# A nanobody on the helices and tail of a ribonuclease P protein

The surface this nanobody covers takes in parts of two helices, a loop leading out of one of them, and the target's C-terminal tail. The target is the protein component of ribonuclease P from Chloroflexota, part of the enzyme that trims precursor tRNAs.

Target sequence: MQKRFRLTRTDDFKRVRQTGKSFAHPLVVLVIQAHDSKEHLKIGITAGKTVGIAVHRNRAKRLLREAMRMLIPNIASGYDLILVARQKLVTASLTDTRSALINLFQRANLLTKLDD

Starting nanobody: QVQLVESGGGLVQAGGSLRLSCAASRRTSEFALVAWFRQAPGKEREFVAKIYISFGYITYGDSVKGRFTISRDNAEYLVYLQMDSLKPEDTAVYYCAAAPGFPYRRDPNGPVYWGQGTQVTVSS

Predicted starting complex, target first:
């Protein structure tokens, strides 16, 4: 995932997690918060203690980064996003991870669609 | 300005096959997604199939799942709809549609481009 799309500040992670809107999937939670700039898109990825040991947490984060890299062209800008890995993500395929993210972005109304 | 042109429509007997093409005036990699819709006389436009270009995710309408296949060419200017096991109920004008990709999408319902349509008629 390109550096320009990374949410990196601890304060931004805290703000989005505390005040953002959450959408849950068995593999991952999506938290979104609108940003004033229409061109802004920053994405944070976290894996907490519930995911497991450091090797598992790093694997989950890597899987989310790879899945997001291909999805970003289809995500609406104007948001701060956080992806929170869940335990089951450690054993998920890239295909399952992508399907989970598509589900979450559709429910959040952030995935490009063809309107009727 | 984006132009989409459908081709490959025609008359076919029930049980037959057709392959529709959607030719884009720009590389399909410039779009977030490309889709097929159809409209039969007196009915609302119906979703048929879509493909998210950058990651190849594909979905189908319930009425065509298992019979139709969306794909794209290696040259990235064409999207296809392979229609197998055609039924009289598949008779419609088929439209290709495309939505723009990043960076100019603030709204997931952003600009959509439509082709003029190609007629498919399935006789019993």
């Amino acid at each position: 995932m390109q550096k320009r799309f990374r949410l990196t500040r601890t304060d931004d992670f805290k703000r989005v997690r505390q005040t953002g809107k959450s959408f849950a999937h068995p593999l991952v939670v999506l938290v979104i918060q609108a940003h004033d700039s229409k061109e802004h898109l920053k994405i944070g990825i976290t894996a907490g203690k519930t995911v497991g040991i450091a090797v598992h947490r790093n694997r989950a984060k890597r899987l989310l980064r790879e899945a997001m890299r291909m999805l970003i062209p289809n995500i609406a800008s104007g948001y701060d996003l956080i992806l929170v890995a869940r335990q089951k993500l450690v054993t998920a395929s890239l295909t399952d991870t992508r399907s989970a993210l598509i589900n979450l972005f559709q429910r959040a109304n952030l995935l490009t669609k063809l309107d009727d | 300005q984006v132009q989409l042109v459908e081709s490959g429509g025609g008359l076919v007997q029930a049980g037959g096959s057709l392959r529709l093409s959607c030719a884009a005036s720009r590389r399909t990699s410039e779009f977030a997604l490309v889709a097929w819709f159809r409209q039969a006389p007196g009915k609302e436009r119906e979703f048929v199939a879509k493909i998210y270009i950058s990651f190849g995710y594909i979905t189908y309408g319930d009425s065509v799942k298992g019979r139709f296949t969306i794909s794209r060419d290696n040259a990235e200017y064409l999207v296809y709809l392979q229609m197998d096991s055609l039924k009289p109920e598949d008779t419609a004008v088929y439209y290709c549609a495309a939505a723009p990709g990043f960076p100019y999408r603030r709204d997931p319902n952003g600009p959509v481009y439509w082709g003029q349509g190609t007629q498919v008629t399935v006789s019993s």

All structures and outcomes here are computed, and none has been checked by experiment. Numbering runs sequentially along each chain rather than following an antibody scheme.

At the start, the binder's CDR2 loop lies against the helices, CDR1 meets the tail, and CDR3 spans the target's Pro73, Ser77 and Lys113. Each trial alters the current lead, the best design so far, and is compared with it.

## CDR3 and the target's tail

Trial 1 makes the CDR3 replacement p.Pro108Gly, and the modelled interface improves. The proline rested against target Asn109 and Leu110 and shared a backbone hydrogen bond with Lys113; glycine only grazes target Asp115. Meanwhile, binder Tyr57 gains a hydrogen bond to target Gln106. A more flexible loop may let the rest of the binder settle better. This variant becomes the current lead.

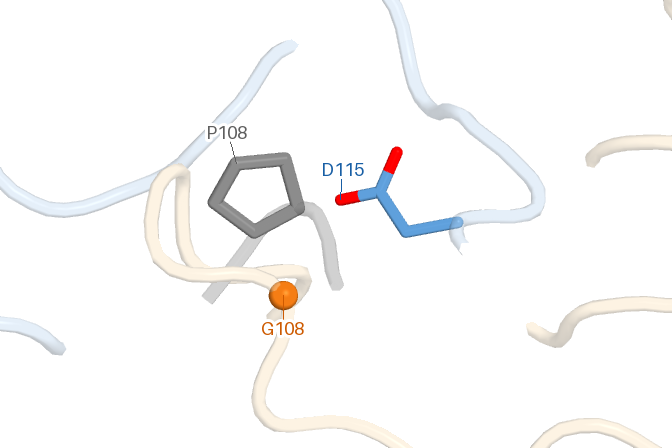
The p.Pro108Gly site near target Asp115, with the old binder overlaid on the new pose, the old side chain gray, the new residue orange and the target blue. Here and below, any dashes link polar atoms that lie close in one sampled model; the description keeps to bonds found in a majority of the models.

Trial 2 combines p.Gly101Lys, p.Pro103Arg and p.Val112Thr in CDR3 and is predicted to bind much more tightly. Binder Lys101 leans on target Pro73, which glycine hardly reached, while position 103 still has no stable partner. Binder Thr112 keeps valine's contact with target Leu114, and its hydroxyl allows a hydrogen bond to target Asp115. Binder Tyr104 and Arg106 also pick up contacts. The credit cannot be divided, and all three replacements carry forward.

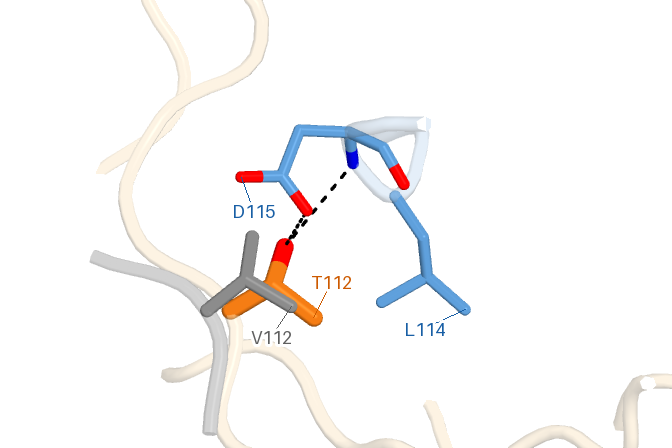
The p.Val112Thr replacement beside target Leu114 and Asp115.

## CDR3 along the loop after target Pro73

Trial 3 brings together p.Tyr52Phe in CDR2 with p.Pro100Glu and p.Phe102Arg in CDR3. The predicted effect is strongly negative, and no reliable pose emerges. Binder Phe102 had nestled among target Phe5, Ile72 and Pro73, a nonpolar patch that seems ill suited to arginine, though the other replacements may contribute.

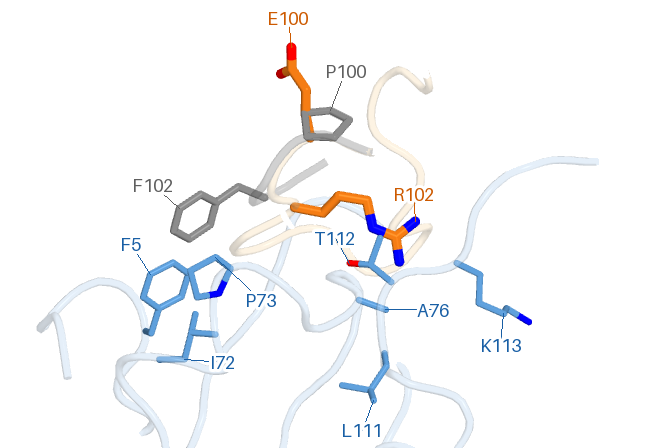
The p.Phe102Arg and p.Pro100Glu replacements overlaid on the earlier pose, near target Phe5, Ile72 and Pro73.

In trial 4, p.Arg106Tyr is expected to reduce affinity sharply. The binder's arginine lay along target Ala34, Gly78 and Tyr79, hydrogen bonding to the backbone of His35, Ser77 and Gly78. Tyrosine meets only target Lys38, the pose moves, and binder Tyr104 leaves its site. Arginine's reach and its hydrogen bond donors probably secure this stretch of CDR3.

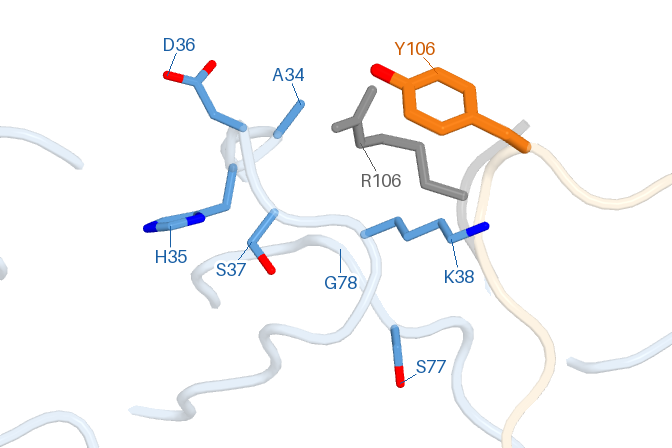
The p.Arg106Tyr replacement with target Ala34, His35, Lys38, Ser77 and Gly78.

With p.Ala32Gly in CDR1 and p.Phe102Gly and p.Tyr104Arg in CDR3, trial 5 sees the modelled interface deteriorate greatly. Both glycines barely reach the target. Binder Arg104 keeps tyrosine's backbone bond to target Ser77 but gives up the packing against Ala76 and Leu111. Losing two aromatic rings is a plausible cause, although neither loss is isolated here.

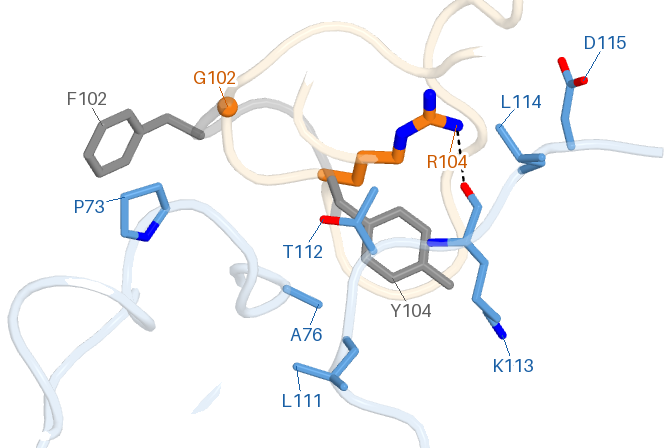
The p.Tyr104Arg and p.Phe102Gly replacements near target Pro73, Ala76 and Leu111.

Trial 6 introduces p.Thr28Ile in CDR1 with p.Gly108Pro and p.Gly110Pro in CDR3, and is predicted to bind far more weakly. Binder position 28 stays clear of the target. Pro108 recovers its original contacts and Pro110 meets target Thr112, but binder Phe102 loses target Phe5 and Pro73. As in trial 1, proline's local contacts may come at the expense of the wider loop's fit.

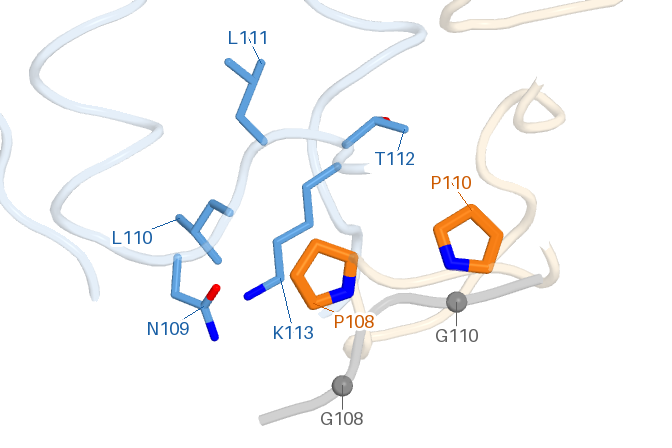
The p.Gly108Pro and p.Gly110Pro replacements along target Asn109 to Lys113, with the old binder overlaid.

Trial 7 tests p.Arg106Leu, with a large negative predicted effect. Like tyrosine, leucine touches only target Lys38, and binder Tyr104 again lets go of target Ala76, Ser77 and Leu111. Hydrophobic bulk appears to be no substitute for arginine's bonds to the target backbone.

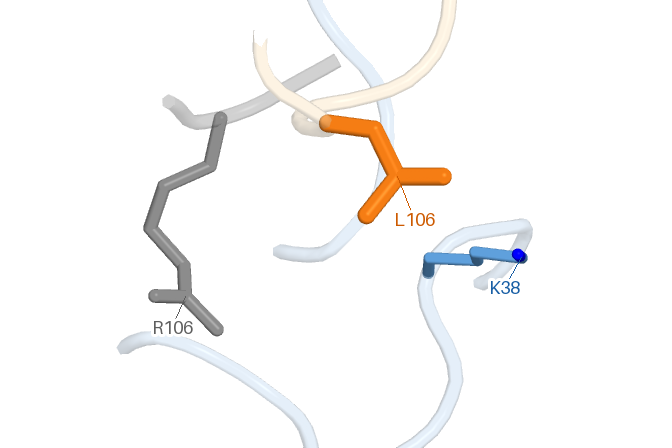
The p.Arg106Leu replacement beside target Lys38, with the old binder overlaid.

Trial 8 makes the CDR3 replacements p.Ala97Lys, p.Ala99Leu and p.Arg106Phe, and the modelled interface deteriorates markedly. Lys97 and Leu99 reach target Leu114, which the alanines only brushed, but binder Phe106 finds no lasting partner and the pose shifts. The extra contact with the tail does not seem to make up for the missing arginine.

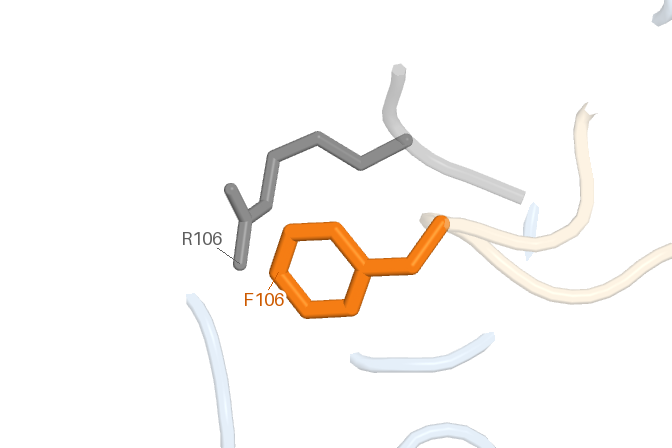
The p.Arg106Phe replacement with the old binder overlaid and no target residue near enough to draw.

## CDR2 and CDR3 on either side of target Asn74

In trial 9, p.Tyr52Phe and p.Ser54Thr in CDR2 join p.Gly110Leu in CDR3 and are expected to reduce affinity substantially. Binder Phe52 retains target Asn74 and Leu111 but, lacking a hydroxyl, drops the bond to the backbone of target Thr112. Binder Thr54 adds a bond to target Asn74, and binder Leu110 has no steady contact. The pose changes and binder Tyr104 is displaced, with no single replacement clearly responsible.

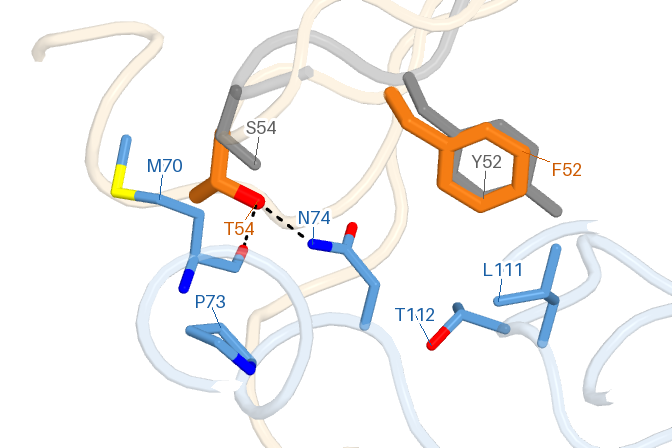
The p.Tyr52Phe and p.Ser54Thr replacements among target Met70, Asn74, Leu111 and Thr112.

Trial 10, p.Lys101Arg in CDR3, leaves predicted affinity essentially unchanged. Either long, basic side chain can lie against target Pro73, so the two appear interchangeable. The current lead keeps lysine.

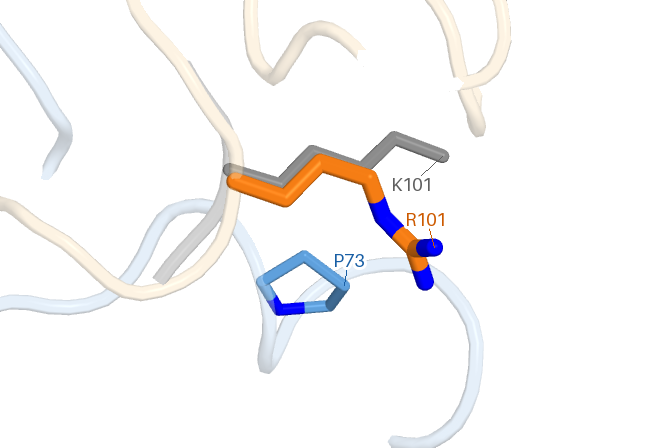
The p.Lys101Arg replacement next to target Pro73.

For trial 11, which joins p.Ser54Tyr in CDR2 to p.Arg105Thr and p.Arg106Tyr in CDR3, the predicted effect is heavily negative. Binder Tyr54 trades serine's bond to the backbone of target Met70 for contact with Pro73. Binder Thr105 touches target Ala76 and Tyr79 but cannot form arginine's salt bridge to Glu39. Binder Tyr106 scarcely makes contact, and since that replacement is costly alone, the other two are hard to judge.

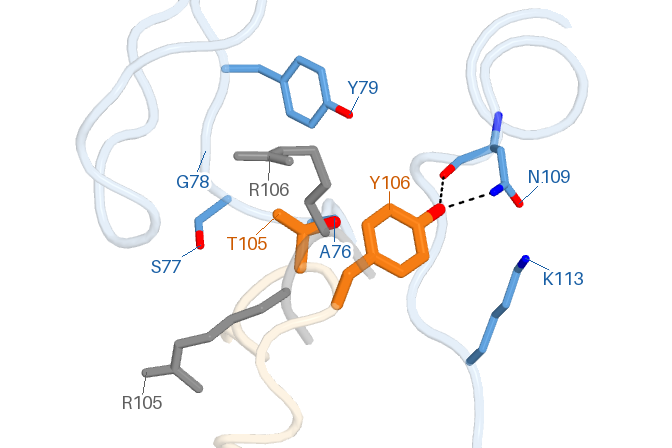
The p.Arg106Tyr and p.Arg105Thr replacements near target Ala76 to Tyr79, with the old binder overlaid.

Trial 12 alters CDR2 with p.Tyr52Lys, p.Ser54Asn and p.Phe55Ala. Predicted binding is much weaker, with no dependable pose. Binder Phe55 had covered target Leu71, Asn74 and Ile102, which alanine is probably too small to do, and lysine brings a charge to the partly nonpolar site of binder Tyr52.

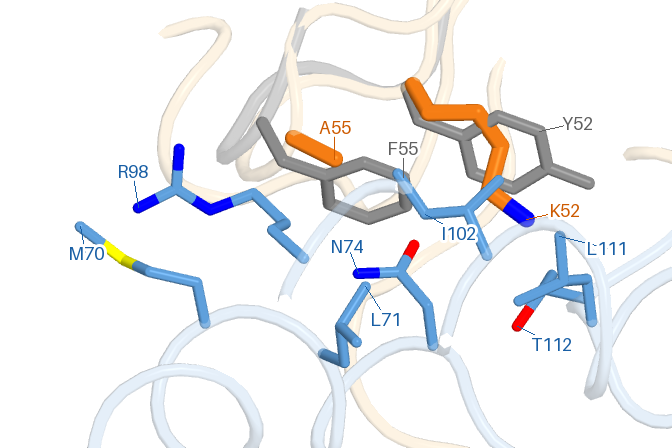
The p.Tyr52Lys and p.Phe55Ala replacements overlaid on the earlier pose, near target Leu71, Ile102 and Leu111.

Trial 13 makes only p.Tyr104Ile in CDR3, and the modelled interface deteriorates severely. The tyrosine bridged target Ala76 and the tail's Leu111, Thr112 and Lys113, with a backbone bond to Ser77. Isoleucine instead sits by target Lys38 and Glu39, and binder Arg105 loses its salt bridge. A broad ring seems to fit between loop and tail better than a short, branched chain.

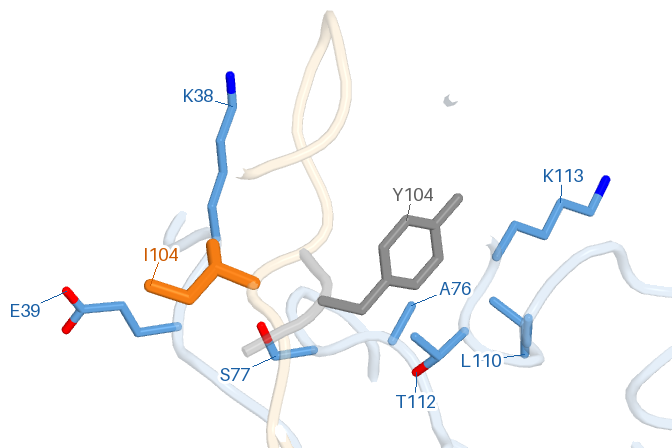
The p.Tyr104Ile replacement with target Lys38, Glu39, Ala76 and Lys113.

## The helical face and its borders

Trial 14 places p.Tyr52Asp in CDR2 and is expected to reduce affinity drastically. No trustworthy pose is found. The tyrosine lay against target Asn74, Leu111 and Thr112, where a short, charged side chain would probably be costly to shield from water.

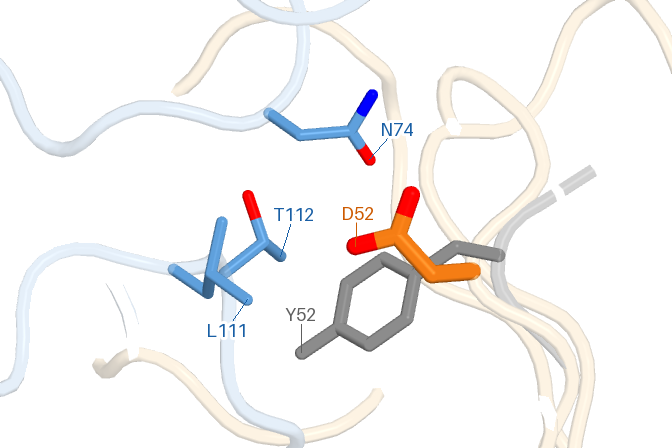
The p.Tyr52Asp replacement overlaid on the earlier pose, beside target Asn74, Leu111 and Thr112.

Trial 15 groups p.Phe55Leu and p.Thr59Asp in CDR2 with p.Asp107Glu in CDR3, and is predicted to bind far more weakly. Binder Leu55 keeps phenylalanine's partners, and neither new acidic residue holds a contact. Binder Phe102 and Tyr104 lose some of their grip, but the contacts at the replaced positions do not explain why.

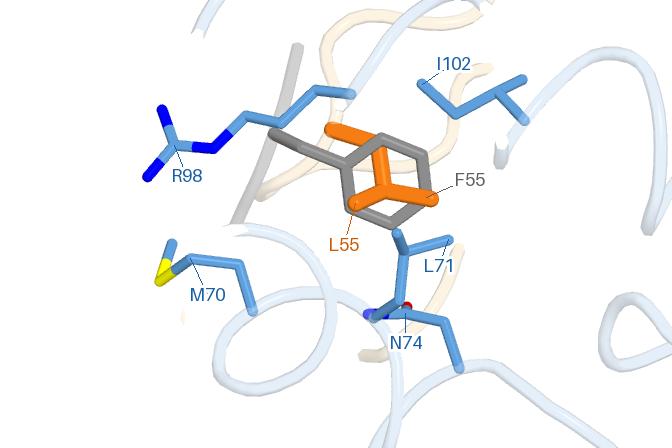
The p.Phe55Leu replacement against target Leu71, Asn74 and Ile102.

Trial 16 combines p.Leu33Met in CDR1 with p.Phe102Asn and p.Arg106Tyr in CDR3, to a strongly negative predicted effect. Binder Met33 touches target Thr112 and Leu114 as leucine did. Binder Asn102 bonds to the backbone of target Ile72 and Ile75 but abandons Phe5. Binder Tyr106 has no stable partner and the pose shifts, so the lost arginine could alone account for the result.

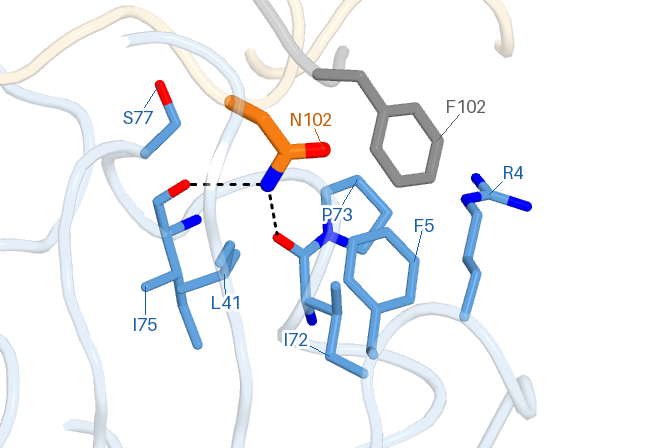
The p.Phe102Asn replacement among target Phe5, Ile72, Pro73 and Ile75.

In trial 17, p.Tyr57His in CDR2 has no appreciable predicted effect. Histidine preserves the contact with target Ile102 and adds a hydrogen bond to target Gln106, so either ring appears to serve. Tyrosine stays in the current lead.

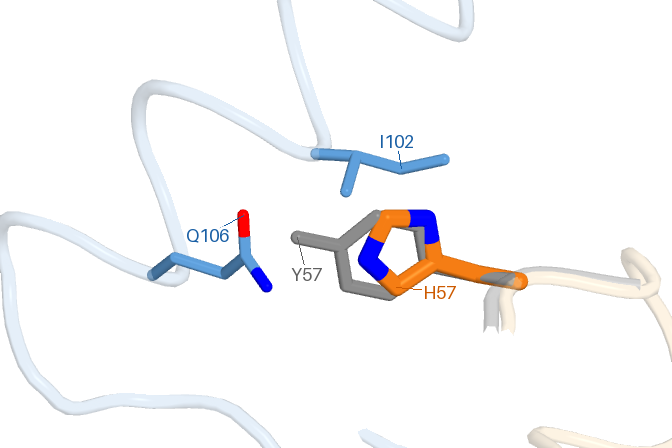
The p.Tyr57His replacement beside target Ile102 and Gln106.

Trial 18 adds p.Ala32Ser and p.Leu33Phe in CDR1 to p.Tyr104Ile in CDR3, and the modelled interface deteriorates steeply. Binder Ser32 gains a bond to target Asn74, and Phe33 keeps leucine's tail contacts. Binder Ile104, however, just grazes target Ser77, and binder Arg106 slips from target Ala34 and Gly78. This fits the cost of replacing Tyr104 alone.

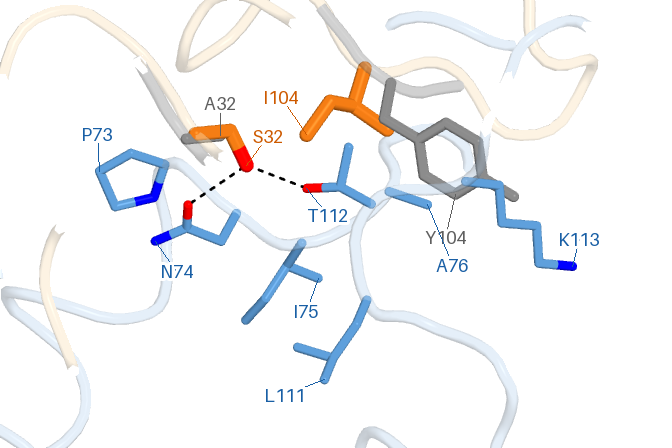
The p.Tyr104Ile and p.Ala32Ser replacements near target Asn74, Ala76 and Leu111.

Trial 19 makes p.Tyr52Leu in CDR2, and predicted binding stays about level. Leucine keeps only target Asn74, while binder Ser54 and Phe55 gain packing against target Met70. Tyrosine's bond to target Thr112 thus looks dispensable, and charge may explain aspartate's result better than a missing ring does. The current lead is unchanged.

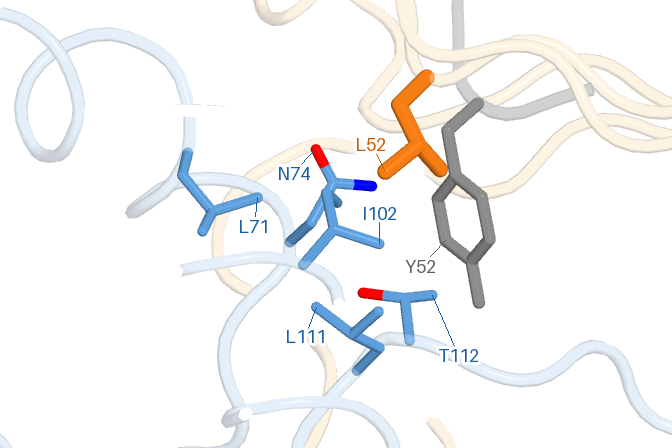
The p.Tyr52Leu replacement near target Asn74, Leu111 and Thr112.

## The whole interface

The best design is the one from trial 2, carrying p.Gly101Lys, p.Pro103Arg, p.Pro108Gly and p.Val112Thr. It is predicted to bind much more tightly than the starting nanobody, though confidence in its modelled interface is only moderate.

Final nanobody: QVQLVESGGGLVQAGGSLRLSCAASRRTSEFALVAWFRQAPGKEREFVAKIYISFGYITYGDSVKGRFTISRDNAEYLVYLQMDSLKPEDTAVYYCAAAPKFRYRRDGNGPTYWGQGTQVTVSS

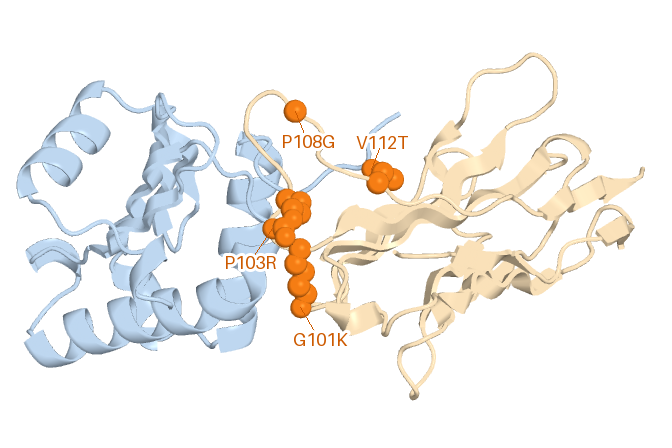
The final complex, with the target pale blue, the binder pale orange and side chains that differ from the start as orange spheres.

The predictions most clearly favor two binder residues: Arg106, reaching the target backbone at His35 and Gly78, and Tyr104, fitting between the target's loop and tail. Less directly, they favor binder Phe102 on the patch around target Phe5, Phe55 over target Leu71 and Ile102, and Arg105 paired with target Glu39. Target Leu114 is covered by binder Leu33, Phe37 and Thr112, whose hydroxyl can also serve target Asp115.

Elsewhere on the binder, the models prefer glycine to proline at 108 and accept lysine or arginine at 101, tyrosine or histidine at 57, and tyrosine or leucine at 52. They argue against charge at 52, a short branched chain at 104, and hydrophobic or aromatic substitutes at 106. New local contacts are best judged by whether the binder's Tyr104 and Arg106 stay in place.